Q: A phenylalanine on a helix, next to a strand with backbone available for pairing, marks this site on Zinc finger BED domain-containing protein 5. The binder is a 64-residue minibinder.

Target: MHQDIPENLKTLPLSDSTVKRRIDEMAVNIEKNLISILQNSSFSMQLDESTLADNNALLMACVHYFDENNTLQEEMLFAIKLITDTRGLSIFNIVKSYFTKNNIPLNNIVACLLMKHHQW

Starting design: MSKVIDEELAERIARAVKERISGEFLVILSEIIEDPDDDEDIAIAGDDEQEEEARRIIREVLAE

Predicted starting complex, target first:
């Protein structure tokens, strides 16, 4: 249970916790708006897989679509950390799970390309 | 024999597959495809018949 001290709150209209909460609310709203667009239109997806310092993979999904003004938009849809020993199976399962959870038809994906981020 | 998959080729493959296979499925193409039968190069989310037909179509497009 969080107990606030009134004197500190009076001197700052935007506290650290208030700023963090407002940023989190904006991120949720941006994601919900993007999901609604993807539910109702065709888009292409690019997946990027990179290795983190702890030997786990980071899967980033970006989508490309044309908005109602026929302007090409590019947006990040999600970034999810993968545990190394399930990587091959996990990429497909993560994409399917995210789309199923958010009611985005898989057939709205025009093309999906996987890019592996390494130079070795 | 490896193939580099750019965005235009990826869209062409996905379009060819989507036009010929009904139902819900997903094809994920790696940027470099060394073996079109390898799940690491091409991953397909669908039933067994959708997967078999999708791989056949992808092989056809890549052979062009």

How do they meet?

A: All structures and outcomes here are computed rather than measured, with effects on binding predicted from modelled interfaces. Binder L29 and E31 pair their backbones with the target strand at C112 and L114. Binder I28 and A45 rest against that phenylalanine, F92, and binder K18 hydrogen-bonds to the backbone of target N107.

Q: What does K18→E do in the binder's first helix?

A: It is expected to hurt badly. Lysine donates a hydrogen bond to the target's N107 backbone, whereas the variant has no reliable placement. Glutamate reverses the charge and cannot donate that bond, either of which may matter.

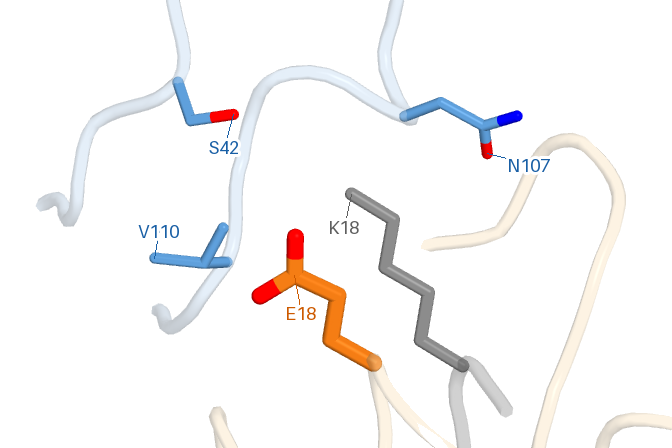
K18→E near target S42, N107 and V110, with the old side chain gray, the new one orange and target residues blue. Dashes in these pictures mark polar contacts in a single prediction; the text goes by what most predictions agree on, which may be fewer bonds.

Q: And A43→T, in the second strand?

A: Little change is expected. Alanine has no consistent target contact, and threonine reaches target G88, but that small contact apparently adds little.

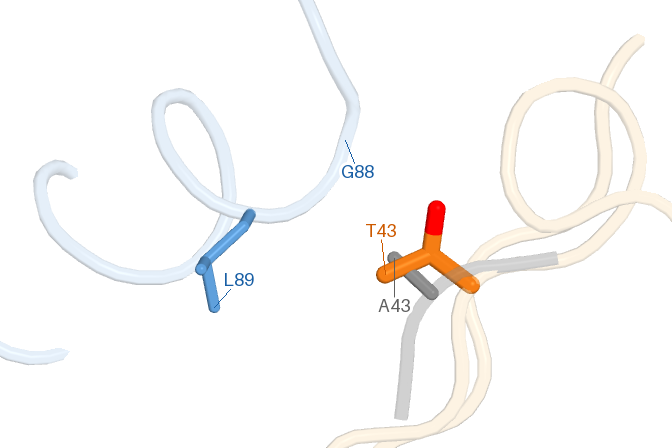
A43→T beside target G88 and L89.

Q: What about V27→S, in the first strand?

A: This is expected to hurt greatly. Valine only grazes target C112, yet serine leaves the binder without a convincing bound position. Valine favors strands and is hydrophobic, so it may support the binder's own fold.

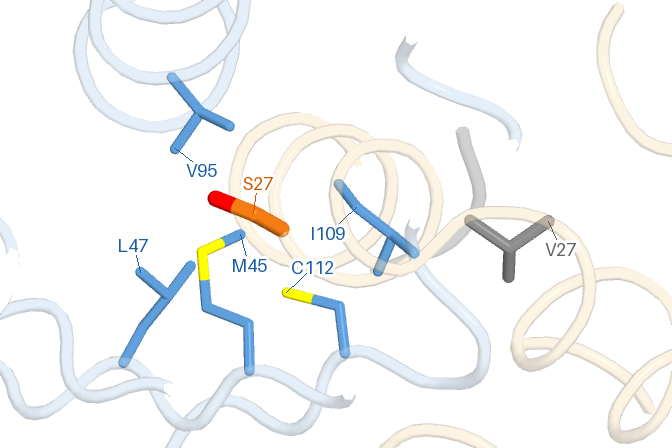
V27→S laid onto the earlier pose, with target M45, L47, V95, I109 and C112.

Q: How does F25→S fare, in the loop before that strand?

A: Predicted binding stays about level. Phenylalanine brushes target L106 and N107, while serine makes a backbone hydrogen bond to N107. The ring seems dispensable.

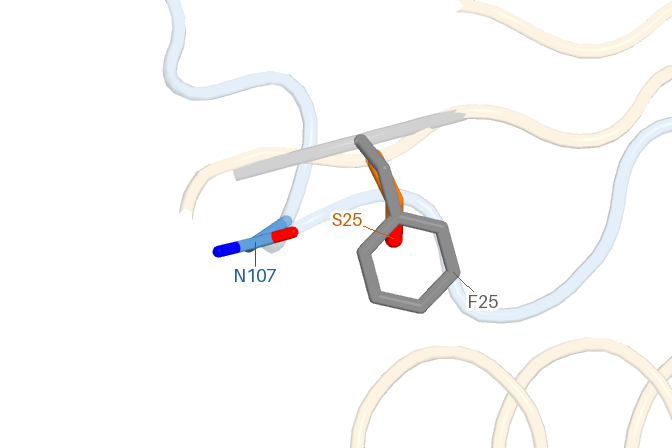
F25→S beside target N107.

Q: What of A45→G, in the second strand?

A: It is expected to help, and this variant becomes the incumbent, the design that further edits build on. Alanine presses against target F92, while glycine hardly reaches it. Removing the methyl group may let the binder settle better around the ring.

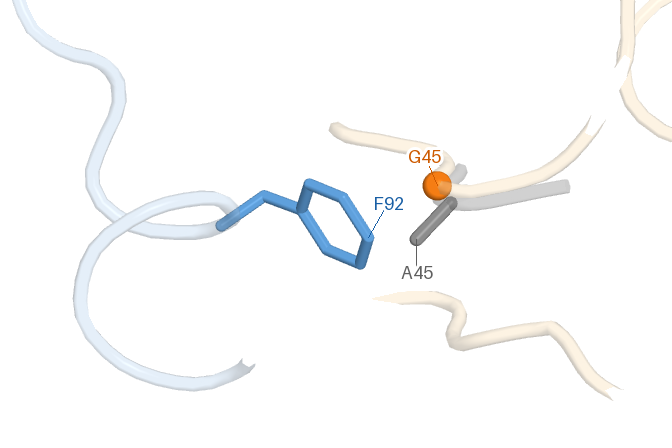
A45→G beside target F92.

Q: And L29→I, in the first strand?

A: No real difference is expected, so leucine stays. Backbone pairing with target C112 and L114 persists, as suits another strand-friendly hydrophobic residue. Binder E11 gains contact with target A111 without evident benefit.

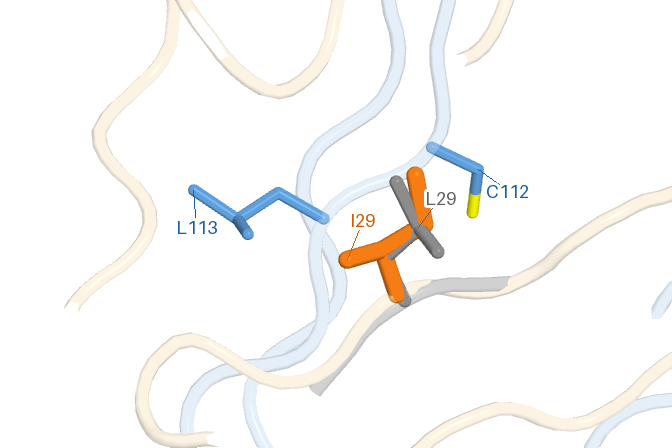
L29→I with target C112 and L113.

Q: What happens with G46→Y, just past the second strand?

A: It is expected to hurt severely. Glycine skims target F92, and with tyrosine no dependable complex emerges. The loop may need glycine's backbone freedom, or lack room for a ring.

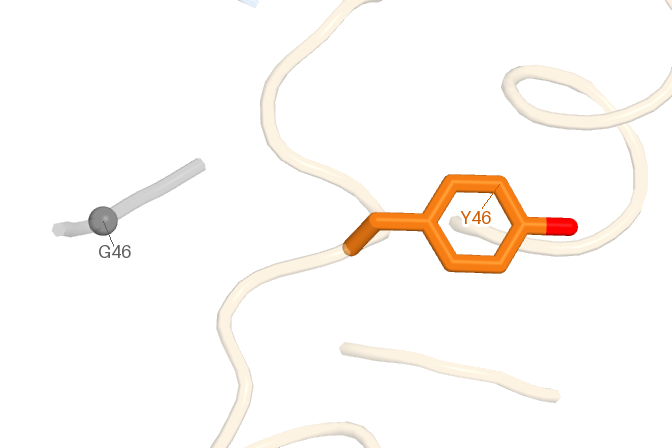
G46→Y laid onto the earlier pose, with no target residue close enough to draw.

Q: How about E31→D, just past the first strand?

A: This edit is expected to help, and it joins A45→G in the incumbent. Aspartate keeps the backbone pairing with target L114 and the contact with M115, and adds hydrogen bonds to the target backbone at K116 and H117. Binder S30 also meets K116. The shorter side chain probably holds its carboxylate at a better distance from this loop.

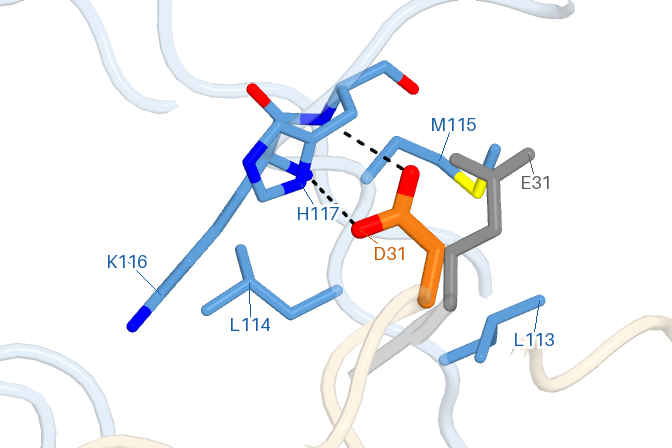
E31→D along target L113 through H117.

Q: And A14→L, in the first helix?

A: The expected effect is neutral, so it is not kept. Alanine's contact with target A111 gives way to leucine's with V110. Binder E7 bonds to target S44 and binder A10 meets target L113, but binder E24 loses its bond to the target's L106 backbone. These changes may offset each other.

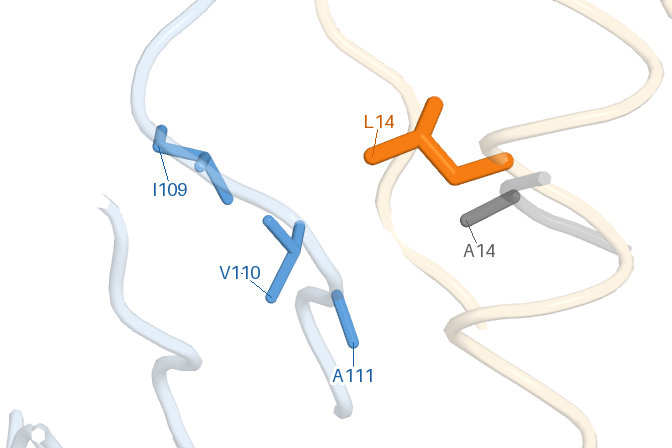
A14→L near target I109, V110 and A111.

Q: What does E24→R do, in the loop before the first strand?

A: It is expected to hurt a great deal. Glutamate lies against target L106 and N107 and bonds to the L106 backbone, while the arginine variant cannot be placed reliably. A longer, positive side chain may be a poor match for that backbone.

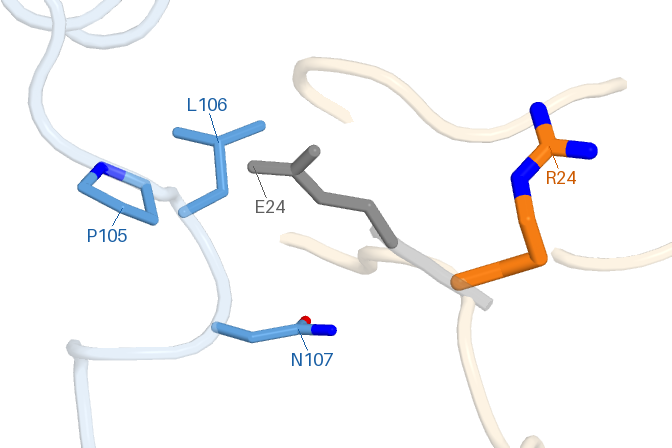
E24→R laid onto the earlier pose, with target P105, L106 and N107.

Q: And E40→Q, in the loop before the second strand?

A: It is expected neither to help nor to hurt. Both residues bond to target K116 through their own backbone, which likely makes the charge unimportant.

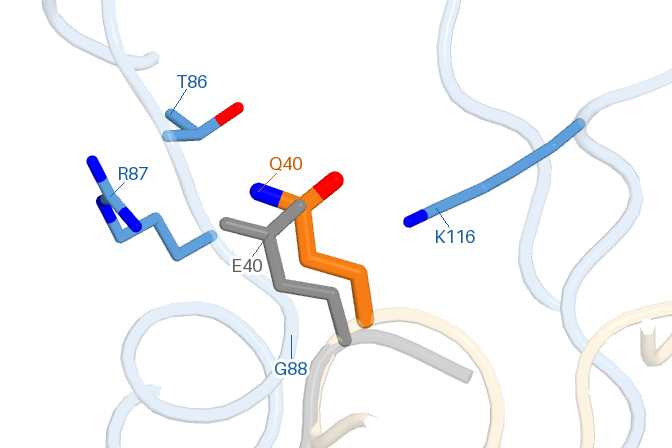
E40→Q with target T86, R87, G88 and K116.

Q: What about A14→G, in the first helix?

A: Glycine is expected to help, and the incumbent takes it on. Alanine's contact with target A111 becomes a faint touch on V110, while binder E7 gains a hydrogen bond to target H64. Glycine usually destabilizes helices, but here it may let the helix sit differently against the target.

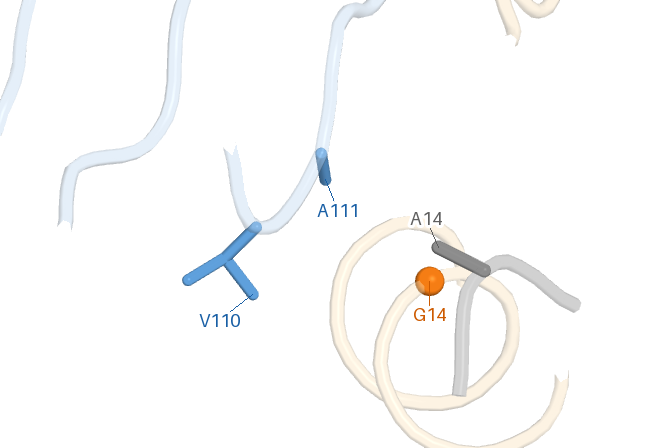
A14→G beside target V110 and A111.

Q: How does the loop edit F25→Y compare?

A: Predicted binding is much the same. Either ring only brushes target L106 and N107. Binder K18 gains a bond to the target backbone at I109, while binder E24 loses its bond at L106.

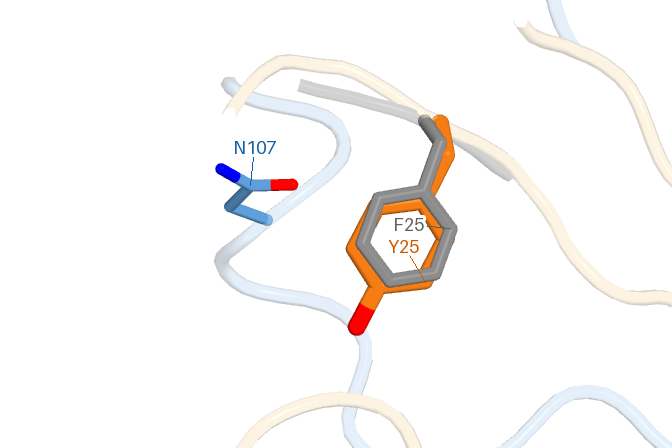
F25→Y beside target N107.

Q: And D31→M, after the first strand?

A: That is expected to hurt sharply. Aspartate pairs with target L114, lies against M115 and H117, and bonds to K116 and H117. Methionine yields no trustworthy arrangement, plausibly because it lacks the carboxylate that both aspartate and glutamate offer.

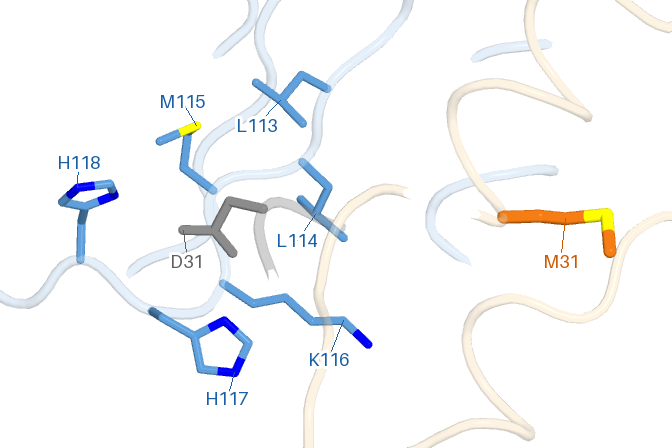
D31→M laid onto the earlier pose, along target L113 through H118.

Q: What does F25→H do in its loop?

A: The expected result is a draw, and phenylalanine stays. Histidine turns a glancing contact into hydrogen bonds with target N107. Binder K18 gains contacts with target I109 and V110, as does binder L26 with target L106. However, binder E24 loses its L106 bond and binder D31 loses part of its hold on target H117.

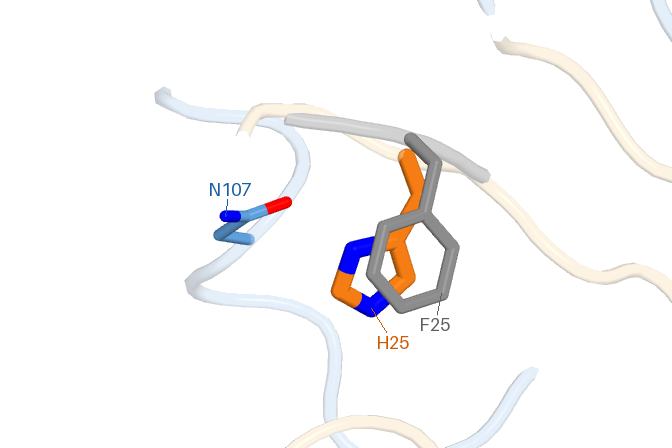
F25→H beside target N107.

Q: And L29→V, in the first strand?

A: It is expected to hurt. Pairing with target C112 and L114 survives and valine meets L113, but binder E7 loses its bond to target H64, and binder I28 loses contact with target V95. Since isoleucine is tolerated, reduced size is a likelier cause than branching.

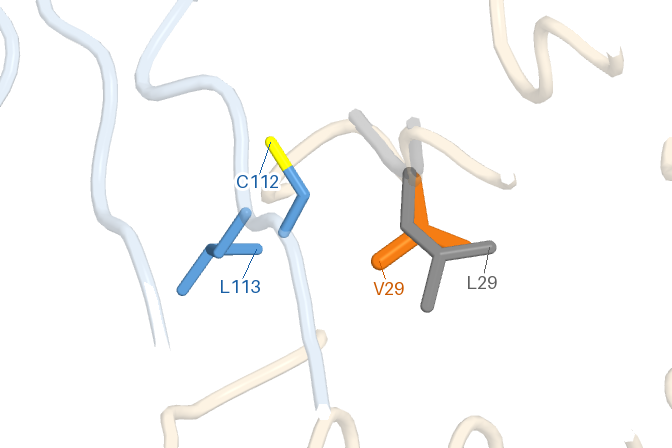
L29→V with target C112 and L113.

Q: What of D6→S, just before the first helix?

A: Essentially no change is expected. Both residues scarcely reach target L113. Binder D31 loses its contacts with target H117, which suggests that those particular contacts are not essential.

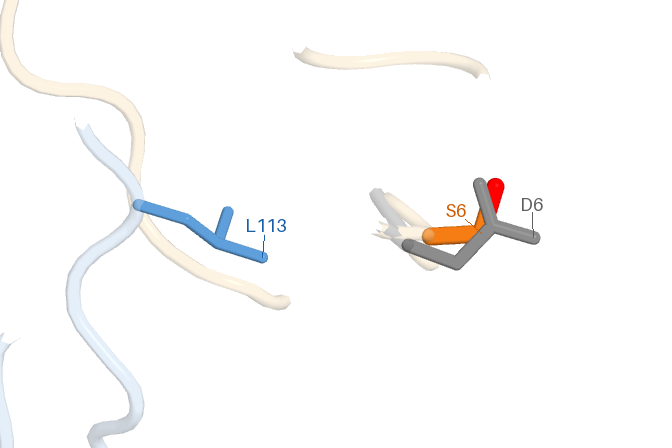
D6→S near target L113.

Q: How about L26→R, in the first strand?

A: Arginine is expected to hurt heavily. In the incumbent, leucine sits against target F92, which arginine only skims. Binder I28 and A43 lose contact with target V95 and F92 respectively, and binder E24 loses its bond to target L106. A charge probably disrupts this hydrophobic patch.

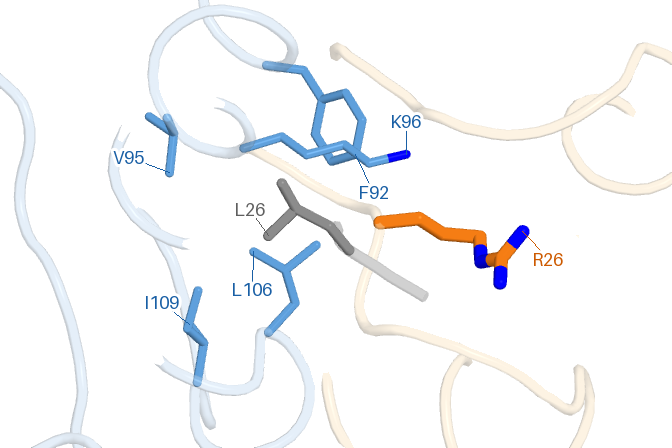
L26→R among target F92, V95, K96, L106 and I109.

Q: And K18→N, in the first helix?

A: It is expected to hurt by a wide margin. Lysine's bond to the target's N107 backbone gives way to slight touches on N107, I109 and V110. Binder E7, E11 and E24 lose their bonds to target H64, S44 and L106 respectively. Taken with the glutamate variant, this suggests that lysine's reach, positive charge or both matter.

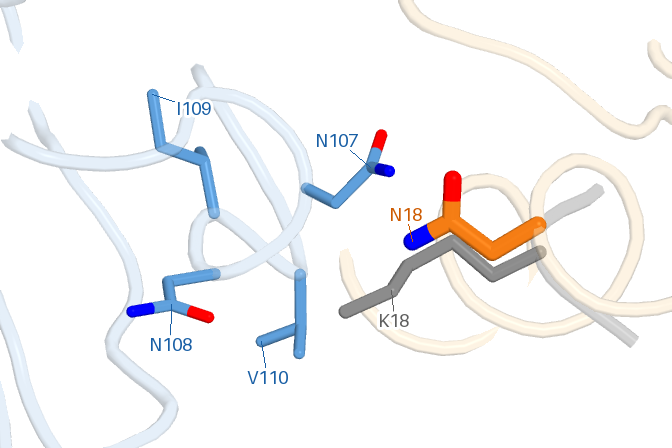
K18→N near target N107, N108, I109 and V110.

Q: Which design comes out best overall?

A: The one carrying A14→G + E31→D + A45→G. It is predicted to bind far better than the start, with a confidently modelled interface.

Final design: MSKVIDEELAERIGRAVKERISGEFLVILSDIIEDPDDDEDIAIGGDDEQEEEARRIIREVLAE

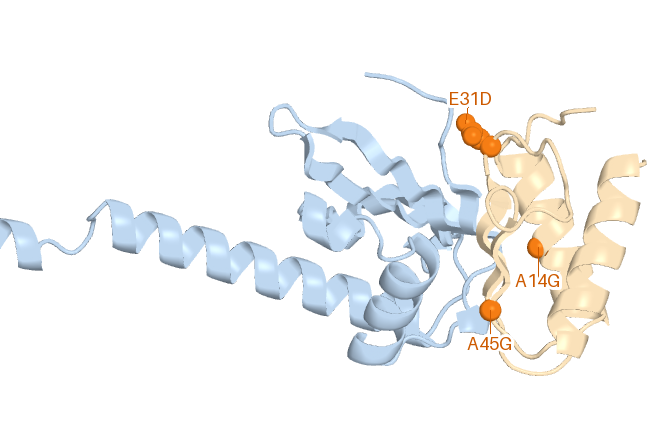
The final complex, with the target pale blue, the binder pale orange and the side chains that differ from the start as orange spheres.

Q: What does this target want from a binder?

A: The predictions favor backbone pairing with target C112 and L114 through binder positions 29 and 31, with leucine or isoleucine at 29 and aspartate at 31. Alongside, hydrophobic binder L26 and I28 cover target F92, while binder K18 and E24 bond to the target backbone at N107 and L106. Glycine is preferred over alanine at binder positions 14 and 45, so more side-chain contact is not always better. Positions 6, 25, 40 and 43 tolerate the edits tried.

In the binder, the predictions disfavor arginine at 24 or 26, glutamate or asparagine at 18, methionine at 31 and, less strongly, valine at 29. They also favor keeping V27 and G46, although both make little contact with the target.